# Side-chain swaps in a minibinder against a Bacillales four-helix bundle

A phenylalanine projecting from a target helix, with binder side chains gathered around it, marked the modelled binding site. The target was a four-helix bundle protein from Bacillales, possibly one domain of a longer chain, and the binder was a 69-residue minibinder.

Target sequence: MWVPDFRKNALYQRSLDLAHEVYRTVEEDGENIEETEAIQLRKRVVRITKKITHAIVQQNIKMKFKSLNEAKLELELLLKQVYKLCDKKRIDEFNGFNIDYYADQVIKLTNHYFGKYRKEKPSCKD

Starting binder: MRKVKFADKIMARMFKKYPKYRGQQEALLKELRENPDLTELERFKLFAEFMRKVQAAVKAKRGASDASQ

This is the structural model for those sequences.
């Protein structure tokens, strides 16, 4: 059974770039971010990457859509948290902008893959 | 969604405070969009690199109190 090499997938790679940016922000702004907030930010970006990986390797089209939708919801929660921390000046506004910019790339690719998978016929092995 | 409005707000605030980078950023974005030889990844990386350079320059100037102009 073929399993996609998710490590070369563009959506996965952009999610890693987002994760690195979030980790960098937590490192750079860590003195201004409560430890529980920092842990949550890291956990959210890890969950986003995991949901994207599940979507890539999943053969079932309904499960692909479920995983992508869950990734989008986690992205929205991540950004809501980042926006709040920027408003409270806990995250530098440049770092907030960079996270938003990277997240935008992940969201755009997620929507692209929604369209791509919708056009593909359901797997006959389903 | 709301992230697009957030990014616009942040850029507006940054360039109100540091206006010399507004023209540079706008010119870069136009160049990146209009260049058919660039992939989406290349556009993304070039813009991210520019913003990192602006951030570094702003941090250096905050230490020198240049923002008082």

That residue, target Phe97, formed an aromatic patch with Phe94, Tyr101 and Tyr102, which the binder covered with helices 1 and 3. All structures were predicted, and each binding outcome came from scoring the modelled interface, not from measurement. Each variant was made from, and compared with, the working design, the best one up to that point.

## The aromatic patch and neighbouring Glu93

The first variant had tryptophan in place of Met14 and valine in place of Phe47. In the starting binder, Met14 on helix 1 touched target Phe94, and Phe47 on helix 3 lay against target Phe97 and Tyr101. The pair was predicted to be neutral and was not kept. Trp14 still met Phe94, while Val47 reached only Tyr101. Either both swaps mattered little or their effects cancelled.

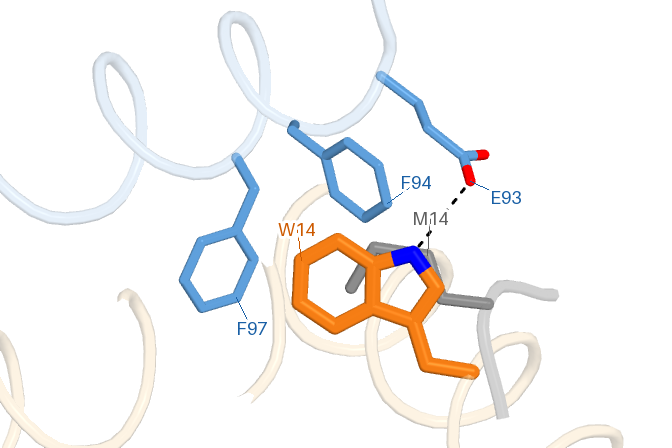
Tryptophan (orange) in place of binder Met14 (gray), with target Glu93, Phe94 and Phe97 (blue). The close-ups each come from a single predicted structure, whose polar contacts are dashed; a bond that most other predictions lack is treated as absent in the text.

Valine was next put in place of Ile10, a helix 1 residue resting on target Glu93 and Phe97. Predicted affinity rose sharply, and this became the working design. Val10 kept those partners and added target Phe94. Nearby, binder Lys5 formed a salt bridge with target Asp104, and binder Ala7 gained a backbone hydrogen bond to target Asp100. Being one carbon smaller, valine probably let the helix seat more snugly.

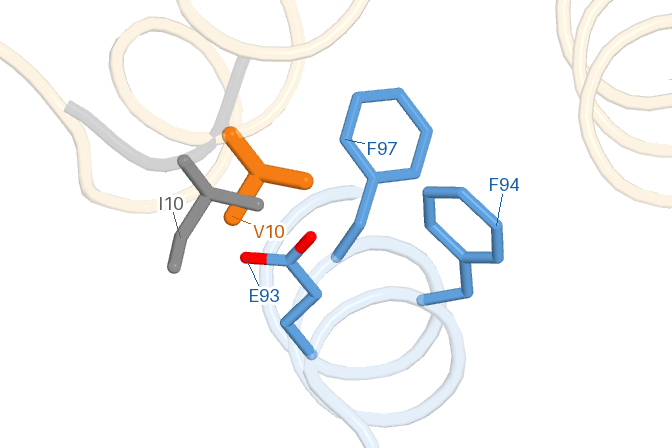
Valine in place of binder Ile10, with target Glu93, Phe94 and Phe97.

One turn along, leucine was tried in place of Arg13, which formed a salt bridge with target Glu93. The variant scored far below the working design. Leu13 found no lasting partner, and the new links to target Asp100 and Asp104 disappeared, suggesting that the charge pair helped to position the whole helix.

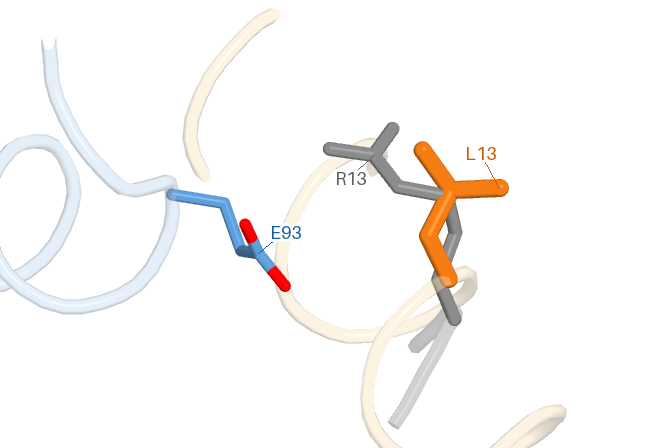
Leucine in place of binder Arg13, with target Glu93.

Lysine in place of Phe47 altered a helix 3 residue that by then touched only target Tyr101. The swap was predicted to boost binding and was carried forward. Lys47 merely grazed Tyr101, so the contacts did not explain the gain, although a ring appeared unnecessary here.

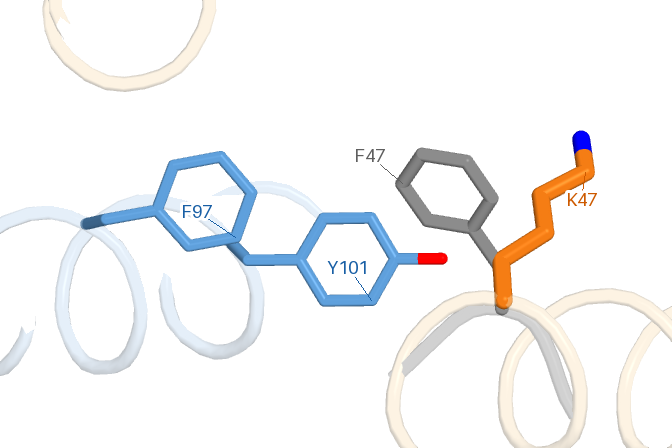
Lysine in place of binder Phe47, with target Phe97 and Tyr101.

Isoleucine in place of Val10 restored the starting residue where valine contacted target Glu93, Phe94 and Phe97. Predicted affinity fell steeply, and valine stayed. Ile10 did not touch Phe94, and binder Lys59 also lost contact with that ring. This mirrored the earlier result and again implied a space suited to the smaller side chain.

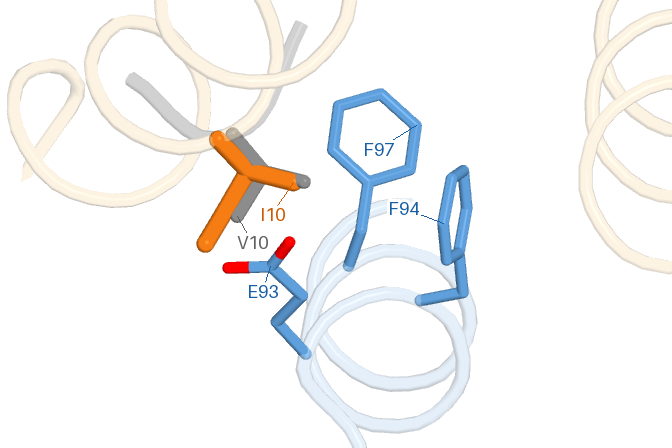
Isoleucine in place of binder Val10, with target Glu93, Phe94 and Phe97.

## Polar residues along helix 3

Another variant combined tryptophan in place of Met11 with lysine in place of Arg52. Met11, on helix 1, touched target Phe97, while Arg52 paired with target Glu21 near the like charge of target Arg24. Together the swaps were expected to reduce affinity, and both were dropped. Trp11 still met Phe97, and Lys52 kept the salt bridge, leaving no clear cause and no way to assign the loss to either swap.

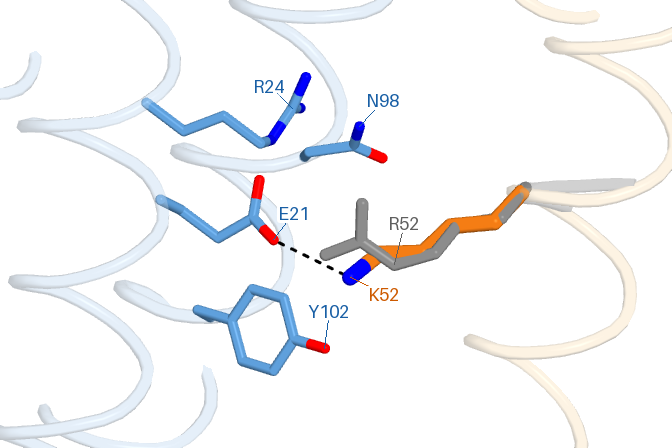
Lysine in place of binder Arg52, with target Glu21, Arg24, Asn98 and Tyr102.

Lysine was then put in place of Arg43, which had no persistent contact with the target. The variant scored about level with the working design and was not adopted. Lys43 likewise stayed clear of the target. Despite some rearranged contacts elsewhere, keeping the same charge outside the interface seemed to matter little.

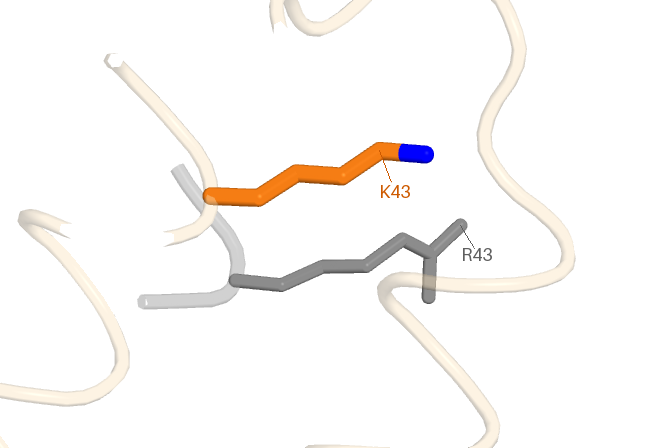
Lysine in place of binder Arg43, with no target residue near enough to be drawn.

Isoleucine in place of Gln55 changed a residue that leaned on target Phe94 and hydrogen-bonded to target Asn98. This was predicted to be deleterious, so glutamine remained. Ile55 touched target Phe94 and Phe97 but could not make the hydrogen bond. The added nonpolar contact apparently did not make up for the lost amide pairing.

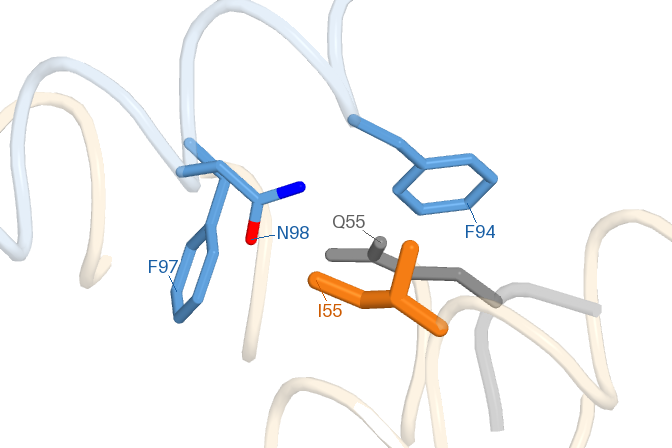
Isoleucine in place of binder Gln55, with target Phe94, Phe97 and Asn98.

## Around the target tyrosines

On helix 1, lysine in place of Phe6 was paired with arginine in place of Val10. Phe6 covered target Tyr83, Cys86, Gly96, Phe97 and Asp100, and Val10 sat against target Glu93, Phe94 and Phe97. The combination was predicted to diminish binding greatly and was discarded. The binder shifted on the target: Lys6 only brushed Tyr83, Arg10 lay against Tyr83 and Phe97, and binder Arg13 lost its salt bridge. Long, charged side chains probably suited this largely nonpolar surface poorly, though neither swap was tested alone.

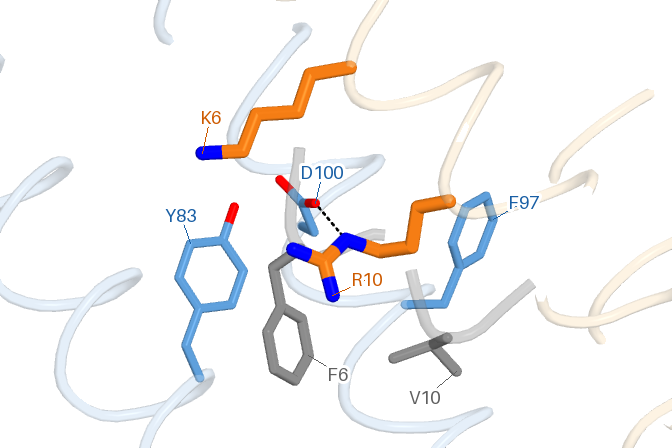
Lysine in place of binder Phe6 and arginine in place of Val10, with target Tyr83, Phe97 and Asp100 and the old binder laid onto the new pose.

The next variant carried threonine in place of Lys3, a loop residue without a stable target partner, and methionine in place of Ala48, which touched target Tyr101 from helix 3. It scored above the working design and replaced it. Thr3 remained unengaged, whereas Met48 extended across target Asn98, Tyr101 and Tyr102, and binder Arg2 gained contact with target Ile107. Fuller packing by the flexible methionine was a plausible reason, but its share could not be separated from that of the loop swap.

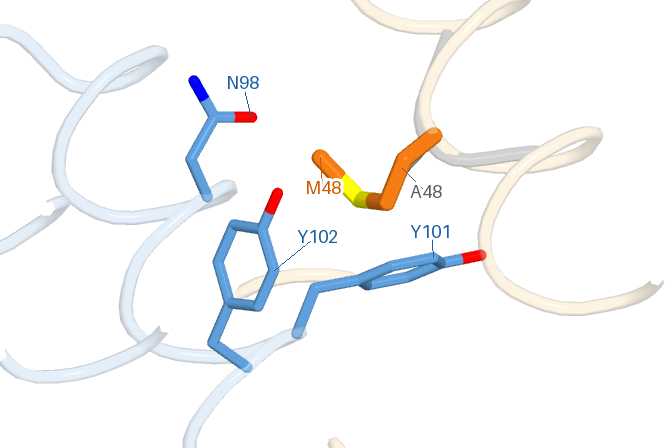
Methionine in place of binder Ala48, with target Asn98, Tyr101 and Tyr102.

Serine in place of Phe44 was tested alongside isoleucine in place of Gln55, both on helix 3. Phe44 lay against target Tyr101, Tyr102 and Gln105, and Gln55 engaged target Phe94 and Asn98. Predicted affinity fell a long way, and neither swap was kept. Ser44 hydrogen-bonded to Gln105 but lost the tyrosines, while Ile55 again traded Asn98 for target Phe97. Since Ile55 alone had cost less in an earlier design, the missing aromatic packing probably added to the loss.

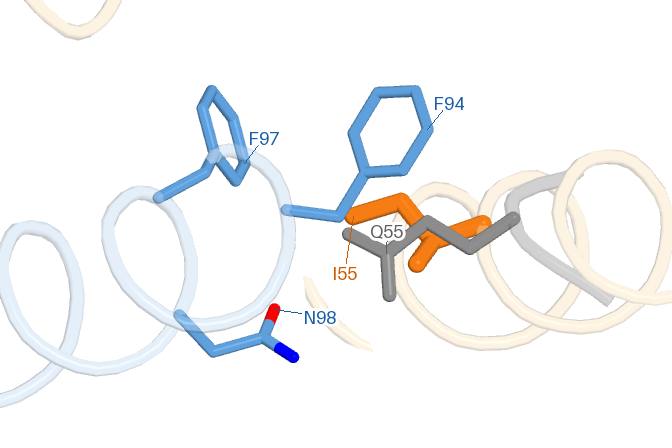
Isoleucine in place of binder Gln55, shown with target Phe94, Phe97 and Asn98.

Tryptophan was put in place of Ala7, a helix 1 residue that touched target Phe97, Asp100 and Tyr101 and made a backbone hydrogen bond to Asp100. The swap was expected to reduce affinity and was set aside. Trp7 preserved those contacts, but binder Arg2 lost its links to target Tyr83, Asp100 and Ile107. The bulky ring may have crowded the arginine out.

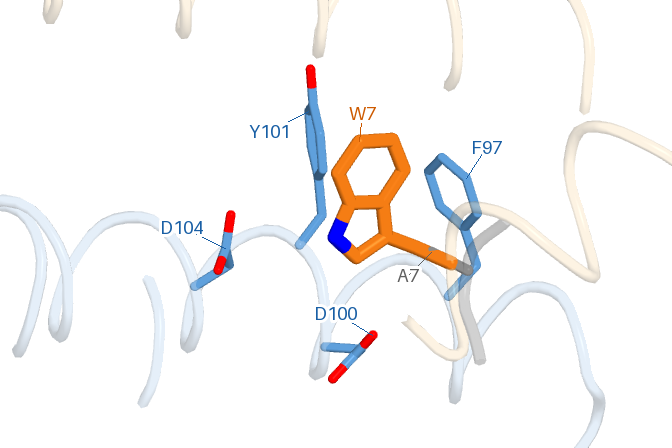
Tryptophan in place of binder Ala7, with target Phe97, Asp100, Tyr101 and Asp104.

## The surroundings of target Phe94 and Phe97

Threonine in place of Lys59 changed a helix 3 side chain that lay along target Phe94. The variant scored below the working design, which kept its lysine. Thr59 made only glancing contact, suggesting that the long hydrocarbon stem of lysine helped to cover the ring.

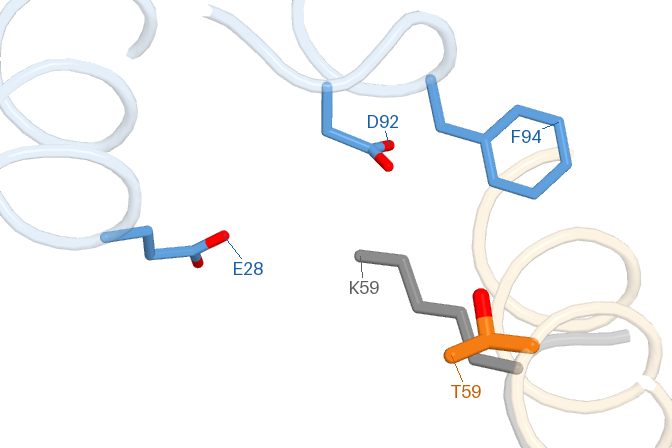
Threonine in place of binder Lys59, with target Glu28, Asp92 and Phe94.

Tyrosine was tried in place of Met14, which met the same target ring from helix 1. This was predicted to diminish binding and was not retained. Tyr14 still touched Phe94, and the contacts gave no clear reason for the decline. Size alone was a doubtful explanation, because tryptophan here had been part of a neutral pair.

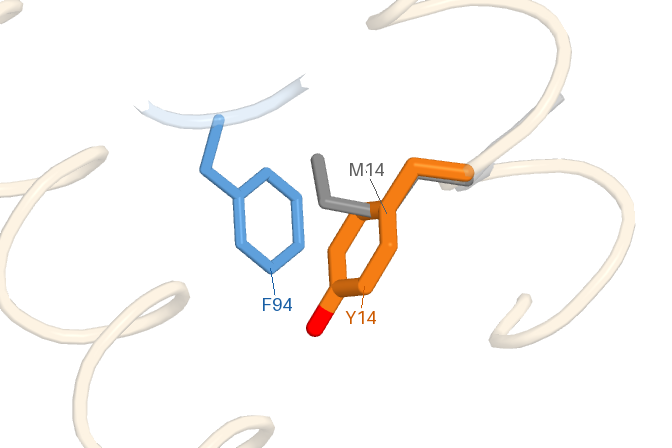
Tyrosine in place of binder Met14, with target Phe94.

Histidine in place of Met51 altered a helix 3 contact with target Phe97. The swap was predicted to be neutral, and methionine stayed. His51 kept that contact and added packing and a hydrogen bond with target Tyr101. The cost of taking a polar ring out of water may have offset these additions.

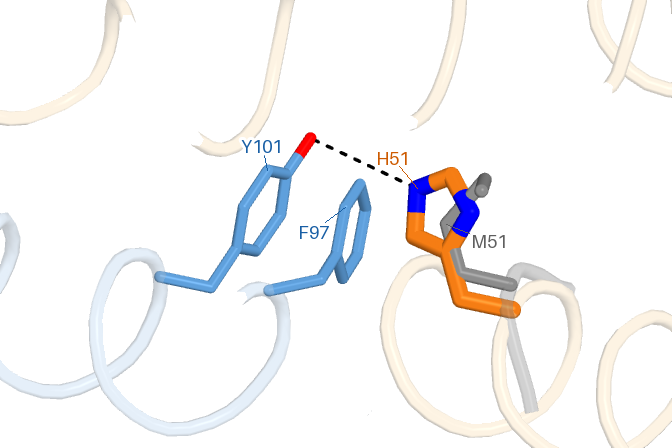
Histidine in place of binder Met51, with target Phe97 and Tyr101.

## The binder's N-terminal loop

Tryptophan was put in place of Arg2, which formed salt bridges with target Asp100 and Asp104, hydrogen-bonded to target Tyr83 and touched target Ile107. The swap was predicted to be strongly deleterious and was rejected. The variant could not be placed reliably on the target, so its contacts were uncertain. Loss of the positive charge facing the aspartates was a likely cause.

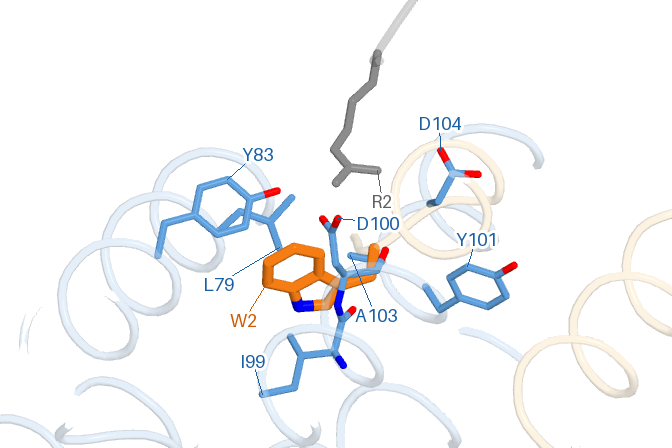
Tryptophan in place of binder Arg2, with the variant laid onto the earlier design's pose near target Tyr83, Asp100 and Asp104.

## The interface as a whole

The best design overall had threonine in place of Lys3, valine in place of Ile10, lysine in place of Phe47 and methionine in place of Ala48. It scored far above the starting binder, and its interface was predicted with confidence.

Final binder: MRTVKFADKVMARMFKKYPKYRGQQEALLKELRENPDLTELERFKLKMEFMRKVQAAVKAKRGASDASQ

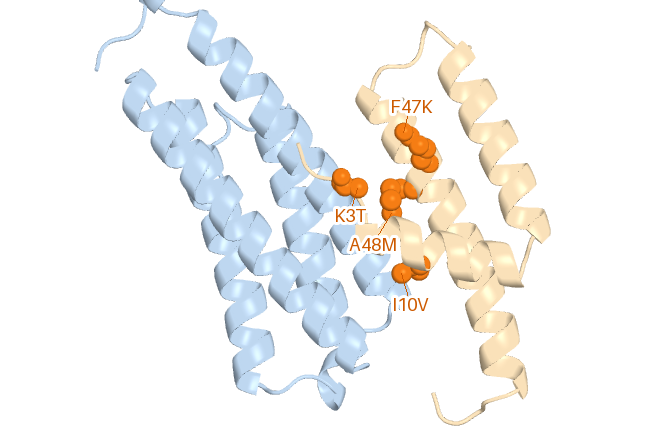
The final complex, with the target in pale blue, the binder in pale orange and the side chains that differ from the start as orange spheres.

The predictions favored closely fitted nonpolar side chains over the target's aromatic surface. On binder helix 1, this meant phenylalanine at position 6, a small alanine at 7 and, most clearly, valine at 10, with methionines at 11 and 14. On helix 3, the favored design set Phe44 and Met48 against target Tyr101 and Tyr102, although neither position was varied alone. Lysine was preferred to phenylalanine at binder position 47 and to threonine at 59, while 43 and 51 tolerated the swaps tried.

Around this core, the predictions favored matched polar partners: binder Arg2 for target Asp100 and Asp104, binder Arg13 for target Glu93, and binder Gln55 for target Asn98. They argued against trading those partners for hydrophobic residues, adding bulk at binder position 7 or 10, putting tyrosine at 14, or placing positive charges at 6 and 10 together.